Client: The target is phosphoribosyl-AMP cyclohydrolase: MITKEQIVNIQNNWGEGVIKIGSLKDNRTECENFASQFLDELYNFESGLVSFKPTKCSLEQFRPTKPEALSYFIAGENRACEEDKGFAIQPWTKVRFENSNLILEENRALAMGNYFFTDLNGSEAKVEYTFSYKLVNGKLKIDLHHSSFPYNPEAIN

The starting design is a 65-residue minibinder: SDDDDAGLTPAQRRRKFFREYREAYLDFMEDRGGDGTYKEFENWFFNDQAPDDPEAIKFRRALLR

Co-folded model of the target and the binder:
């Protein structure tokens, strides 16, 4: 049975991972190596399908392969899409999760809520998430991650 | 450079490659009922599917570093 504590732990590991990727931005080799390991550790790319729609994608909205996800987080010369600026390398100094609710099952869990990203200026970005987690060989892996900005009623059409 | 890639910038050519890579990955995983692994896919893709594709060769070299 997946527990709330396991979900909170993987959320904290995800946030700390994103922060660490950004802290390595000026050492491209280390940044790439760590970001690759971050994806292997937290996402199900090595053993199954992953559905991923990151926040800041318009040309290639869906990133269901590891290289496409890596490109979203760190960009680089070999980025998968020219729109990628490297979400993790702007960088962030703090990531805080607030679950709206969890759905916990024996081998699967869903989490929906907000996460809040703090930049170098201390400004906070509010973002919405949905994660699905699957137990794979006793470890939780993300196999669905949808992320978006909250609805902006001032947006035109 | 004189075929359907002729009007593409390097960035557009790379994006086109990753769309093809994604499509190959999804087909690979579907054929294995979702039980395939990324490592199995990489071996299949680079050895069998696109061994001579210049973008694939460049990407594979980056992965082996």
């Amino acid at each position: 049975m997946i527990t709330k504590e396991q979900i909170v732990n993987i959320q904290n590991n995800w946030g700390e991972g994103v922060i660490k990727i950004g802290s390595l931005k000026d050492n491209r080799t280390e940044c790439e190596n760590f970001a690759s390991q971050f994806l292997d550790e937290l996402y199900n790319f090595e053993s199954g399908l992953v559905s991923f729609k990151p926040t800041k994608c318009s040309l290639e909205q869906f990133r269901p392969t590891k290289p496409e996800a890596l490109s979203y987080f760190i960009a680089g010369e070999n980025r998968a899409c020219e729109e990628d600026k490297g979400f993790a390398i702007q960088p962030w100094t703090k990531v805080r999760f607030e679950n709206s609710n969890l759905i916990l099952e024996e081998n699967r869990a869903l989490a929906m809520g907000n996460y809040f990203f703090t930049d170098l200026n201390g400004s906070e970005a509010k973002v919405e998430y949905t994660f699905s987690y699957k137990l794979v060989n006793g470890k939780l892996k993300i196999d669905l991650h949808h992320s978006s900005f909250p609805y902006n009623p001032e947006a035109i059409n | 450079s004189d075929d359907d890639d002729a009007g593409l910038t390097p960035a557009q050519r790379r994006r086109k490659f990753f769309r093809e890579y994604r499509e190959a990955y999804l087909d690979f995983m579907e054929d294995r009922g979702g039980d395939g692994t990324y490592k199995e896919f990489e071996n299949w893709f680079f050895n069998d599917q696109a061994p001579d594709d210049p973008e694939a060769i460049k990407f594979r070299r980056a992965l082996l570093r």

Where do they meet?

Consultant: Mainly where the binder's first helix crosses the target's loops. The target offers acidic Glu60, Glu68 and Glu82 beside a packing surface formed by Pro64, Thr65, Pro67 and Ala80. All structures and outcomes here are computed, and none is confirmed by experiment.

Client: What does p.Ala62Tyr do? Binder Ala62, in the third helix, just grazes target Asn78.

Consultant: Predicted binding is essentially unchanged. The tyrosine rests against Asn78, but that contact seems to add little. The starting design remains the parent, the best design so far, on which each variant is built and against which it is judged.

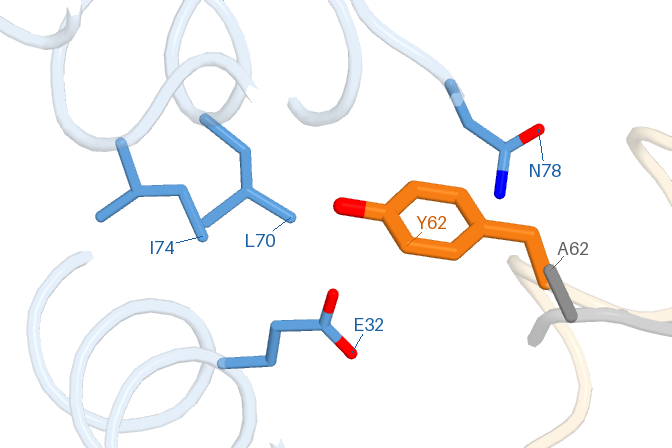
The p.Ala62Tyr edit near target Leu70 and Asn78, with the old side chain gray, the new one orange and target residues blue. Dashes in these pictures mark polar contacts in a single prediction; a bond that most other predictions lack is treated as absent in the text.

Client: And p.Tyr21Arg? That first-helix tyrosine lies against target Thr65 and Pro67.

Consultant: The variant is predicted to bind about as tightly, so the parent stays. Arginine only brushes Pro67, and binder Tyr25 loses its hydrogen bond to the backbone of target Gly48. These contacts appear dispensable here.

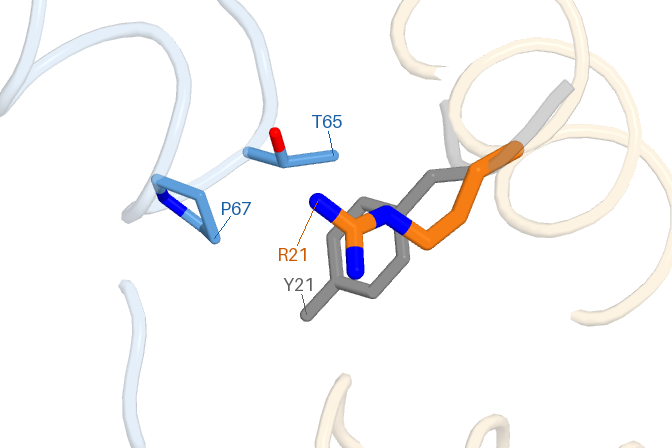
The p.Tyr21Arg edit beside target Thr65 and Pro67.

Client: What about p.Pro10Lys, p.Phe18Ile, p.Arg19Lys and p.Gly36Ala together? In the first helix, Pro10 has no steady contact, Phe18 meets target Pro67 and Ala80, and Arg19 pairs with target Glu60. The binder's loop residue Gly36 skims target Ser47 and Gly48.

Consultant: Predicted binding is weaker, with no reliable placement of the binder. Losing the Phe18 ring could contribute, but no edit is isolated.

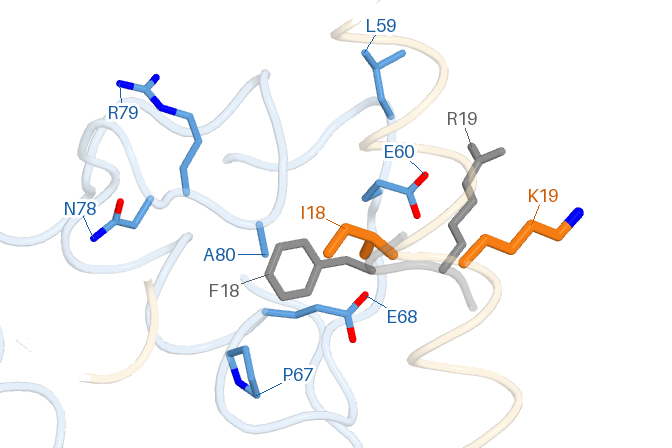
The p.Phe18Ile and p.Arg19Lys edits near target Glu60, Pro67 and Ala80.

Client: Suppose we combine p.Gln12Asn, p.Arg15Trp, p.Phe18Lys and p.Gly36Leu. In the first helix, Gln12 grazes target Glu82, while Arg15 forms a salt bridge to it and touches target Glu60 and Cys81.

Consultant: This is predicted to destabilize the complex greatly, and the binder's position becomes uncertain. A charged lysine may suit Phe18's nonpolar patch poorly, though the other edits could share the blame.

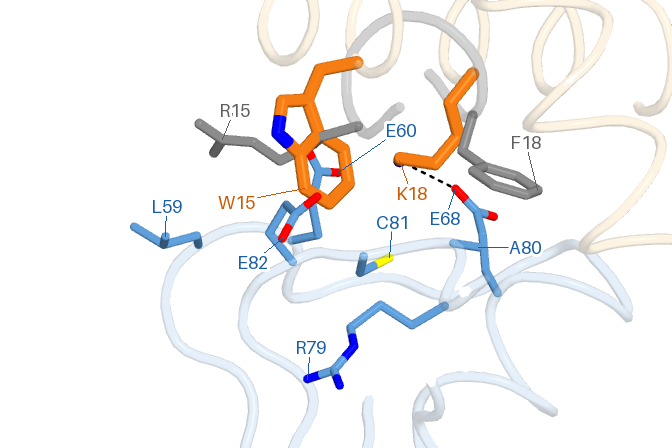
The p.Phe18Lys and p.Arg15Trp edits near target Glu60, Ala80 and Glu82.

Client: What if that arginine alone changes, with p.Arg15His?

Consultant: Predicted binding holds about level, and the parent is retained. Histidine hydrogen-bonds to target Glu60, while binder Arg14 picks up a salt bridge to Glu82, which may compensate for the one lost.

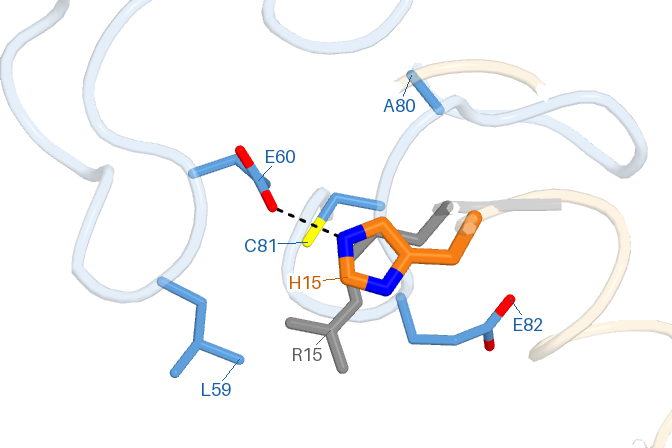
The p.Arg15His edit beside target Glu60, Cys81 and Glu82.

Client: How about p.Gly36Ala, p.Tyr38Gln, p.Asp48Asn and p.Ala62Tyr? Second-helix Tyr38 touches target Glu46, Lys66 and Pro67 and shares a backbone hydrogen bond with Glu46. Asp48, in a binder loop, has no steady partner.

Consultant: This variant is predicted to bind more tightly and becomes the parent. Gln38 keeps only the Lys66 contact, Tyr62 lies against target Leu70 and Asn78, Ala36 brushes target Ser47, and Asn48 stays unengaged. Binder Leu63 now meets Pro67, and Arg15 moves its salt bridge from target Glu82 to Glu60. No single edit earns the credit, and p.Ala62Tyr alone makes little difference.

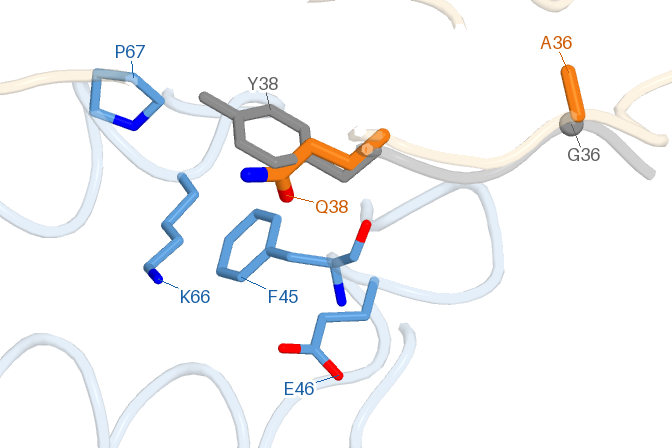
The p.Tyr38Gln and p.Gly36Ala edits near target Glu46, Lys66 and Pro67.

Client: Does p.Asp35Asn matter? That binder loop residue has no lasting target contact.

Consultant: Predicted binding is about the same. Asparagine makes no contact either, suggesting that this charge matters little. The edit is not kept.

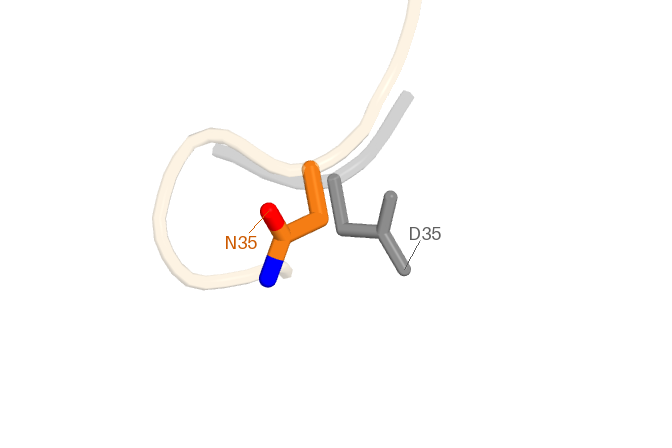
The p.Asp35Asn edit, with no target residue close enough to draw.

Client: Consider p.Arg15Leu, p.Tyr21Asp, p.Arg22Asp and p.Tyr25Phe, all in the first helix. Both arginines pair with target Glu60, Arg22 also with Glu68, and both tyrosines touch target Thr65.

Consultant: Together they are predicted to impair binding severely, leaving no dependable arrangement to inspect. Removing positive charges and adding aspartates beside glutamates probably turns attraction into repulsion, although the individual effects cannot be separated.

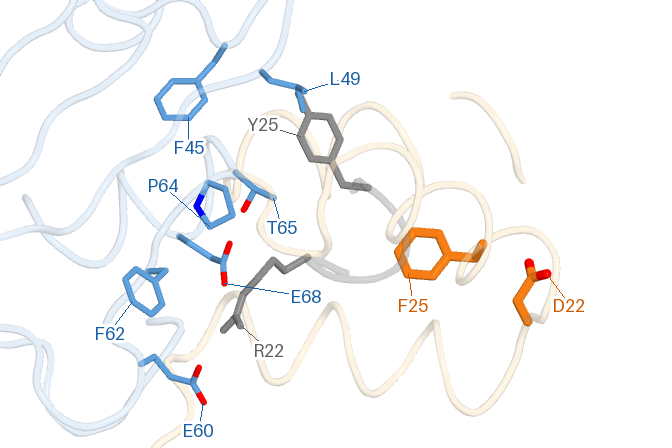
The p.Arg22Asp and p.Tyr25Phe edits, overlaid on the parent's pose near target Glu60, Thr65 and Glu68.

Client: And p.Phe18His? In this parent, the ring sits against target Pro67, Arg79 and Ala80.

Consultant: There is little change in predicted binding, and Phe18 stays. Histidine still meets Ala80 and hydrogen-bonds to the backbone of target Asn78. Its flat aromatic ring and new polar contact may offset the lost packing.

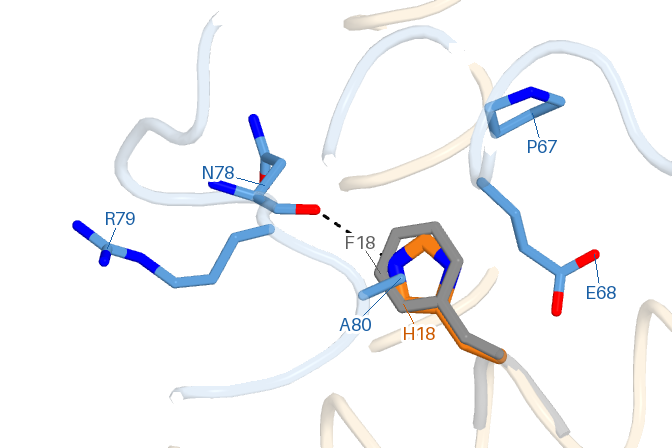
The p.Phe18His edit among target Pro67, Asn78, Arg79 and Ala80.

Client: What of p.Gly34Met, where a binder loop lightly touches target Ser47?

Consultant: Predicted binding is much weaker. Methionine finds no steady target partner. Glycine allows backbone angles that other residues resist, so the loop may need it for its shape.

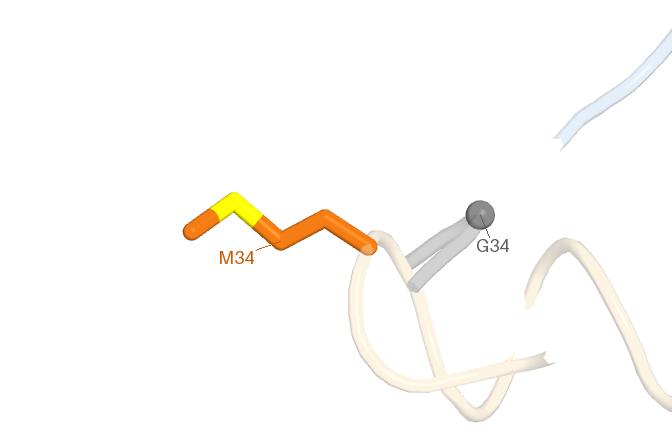
The p.Gly34Met edit, with the parent overlaid on the variant's pose and no target residue close enough to draw.

Client: How does p.Asp5Phe fare? Asp5 lies near the binder's amino terminus, without a steady target contact.

Consultant: The variant is predicted to bind far more weakly and cannot be placed reliably. The contacts do not explain this.

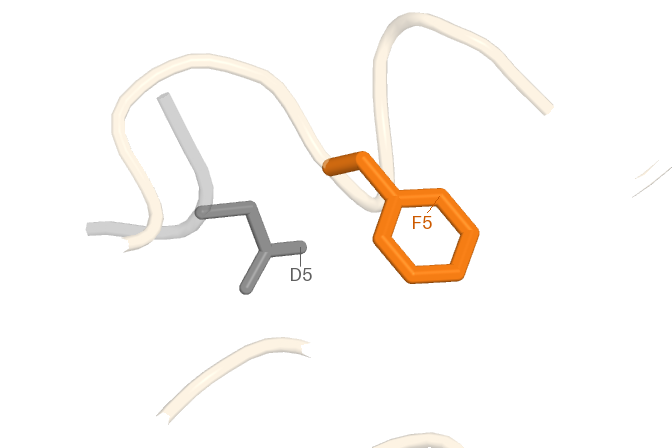
The p.Asp5Phe edit overlaid on the parent's pose, with no target residue close enough to draw.

Client: What about p.Arg22Gln? This arginine forms salt bridges to target Glu60 and Glu68 and leans on Pro64.

Consultant: Predicted binding is reduced. Glutamine still meets Pro64 and hydrogen-bonds to Glu68 and the backbone of target Phe62, but both salt bridges are gone. Neutral hydrogen bonds apparently cannot replace a positive charge between these glutamates.

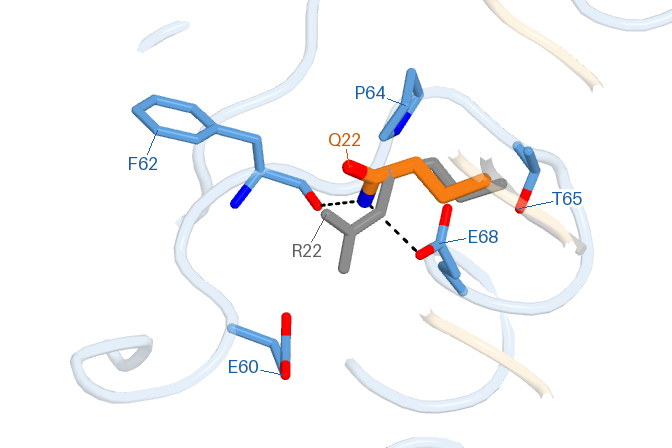
The p.Arg22Gln edit beside target Glu60, Phe62, Pro64 and Glu68.

Client: And p.Glu42Asn, at a second-helix position with no regular target contact?

Consultant: It is predicted to stabilize the complex and is carried forward. Asn42 makes no steady contact itself, but binder Thr37 now touches target Glu46, and Gln38 hydrogen-bonds to the backbone of target Lys66. Binder Tyr25 loses its bond to Gly48. The benefit looks indirect, perhaps from carrying less negative charge toward an acidic site.

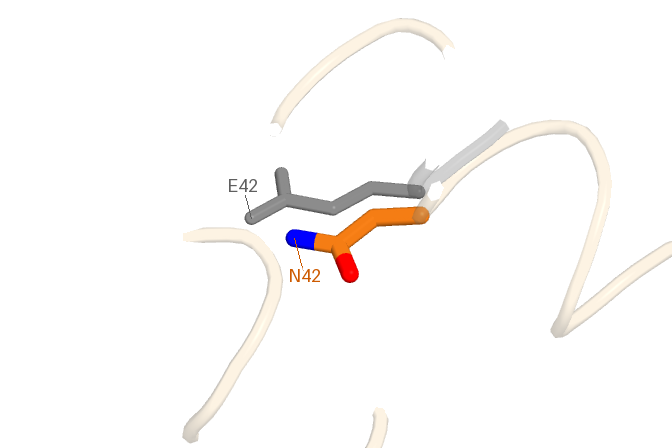
The p.Glu42Asn edit, with no target residue close enough to draw.

Client: What does p.Arg60Phe do? Binder Arg60, in the third helix, also lacks a steady target partner.

Consultant: Predicted binding is stronger, making this the new parent. The phenylalanine only skims target Pro67. Binder Phe18 gains contact with target Arg79 and Tyr25 regains its Gly48 bond, while Gln38 loses its Lys66 bond, Leu63 leaves Pro67, and Arg65 loses a salt bridge to target Glu32. The binder may settle differently, but this exchange gives no clear explanation.

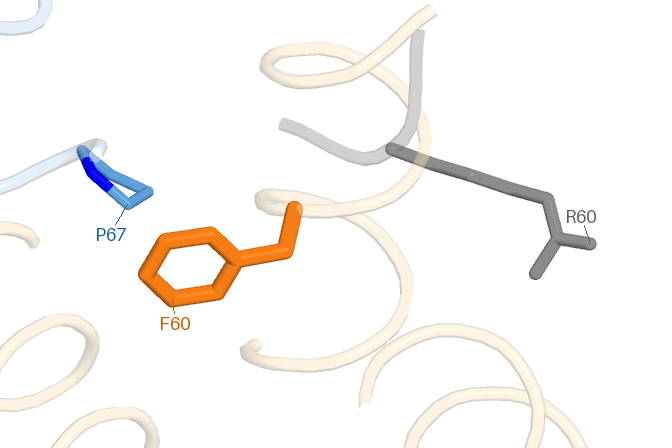
The p.Arg60Phe edit near target Pro67.

Client: How about p.Phe18Leu, replacing the ring against target Pro67, Arg79 and Ala80?

Consultant: Predicted binding is sharply reduced, and no trustworthy placement emerges. Since histidine is tolerated in an earlier parent, a flat ring may matter more here than hydrophobicity alone.

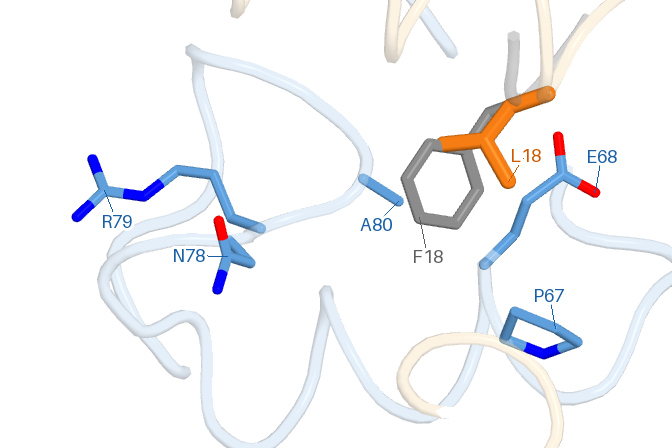
The p.Phe18Leu edit beside target Pro67, Arg79 and Ala80.

Client: And p.Phe18Thr at the same spot?

Consultant: It is predicted to impair binding greatly. Threonine touches target Glu68 and Ala80 and hydrogen-bonds to the Ala80 backbone, while binder Tyr62 gains a hydrogen bond to target Glu32. Position 18 no longer covers Pro67 or Arg79, so a small branched side chain seems a poor substitute for the ring.

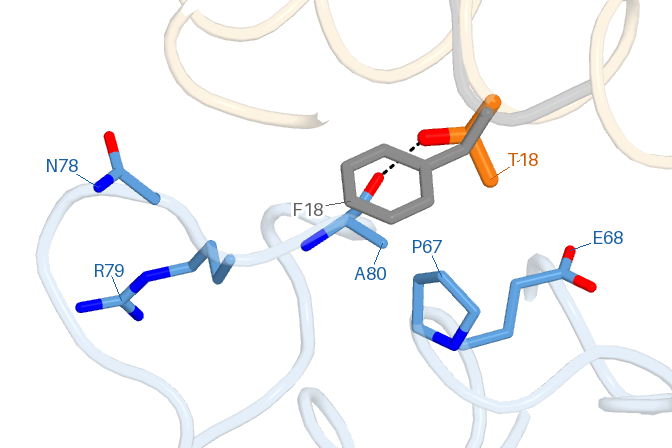
The p.Phe18Thr edit near target Pro67, Glu68 and Ala80.

Client: Which design is best overall?

Consultant: The one carrying p.Gly36Ala, p.Tyr38Gln, p.Glu42Asn, p.Asp48Asn, p.Arg60Phe and p.Ala62Tyr. It has a confidently modelled interface and is predicted to bind far more tightly than the start: SDDDDAGLTPAQRRRKFFREYREAYLDFMEDRGGDATQKEFNNWFFNNQAPDDPEAIKFFRYLLR

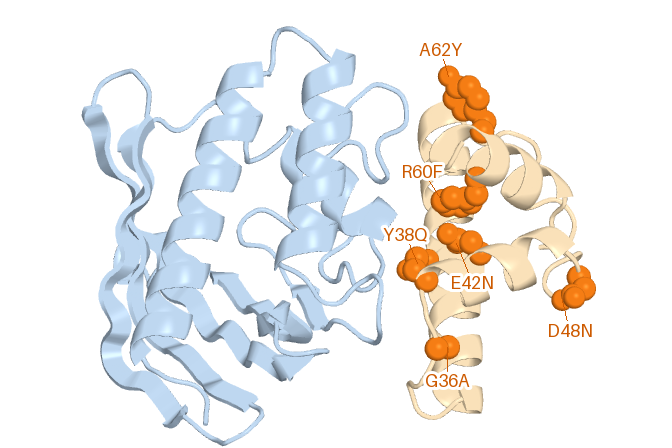
The final complex, with the target pale blue, the binder pale orange and side chains that differ from the start as orange spheres.

Client: So what does this target want from a binder?

Consultant: The predictions favor a helix that combines positive charge with aromatic packing. Binder position 18 prefers a flat ring by target Pro67 and Ala80, and position 22 prefers arginine to glutamine between target Glu60 and Glu68. Binder Arg14, Arg15 and Arg19 add salt bridges, though position 15 accepts histidine. Binder Tyr21, Tyr25, Leu26 and Met29 cover the target surface around Thr65, Pro64 and Leu49, with arginine tolerated at 21 and the others never edited alone.

The predicted gains come from edits outside that helix, often at positions with little direct contact. The predictions argue against leucine or threonine at binder position 18, removing the charge at 22, and assuming that loop residues such as Gly34 or Asp5 can take bulky hydrophobic replacements because they hardly engage the target.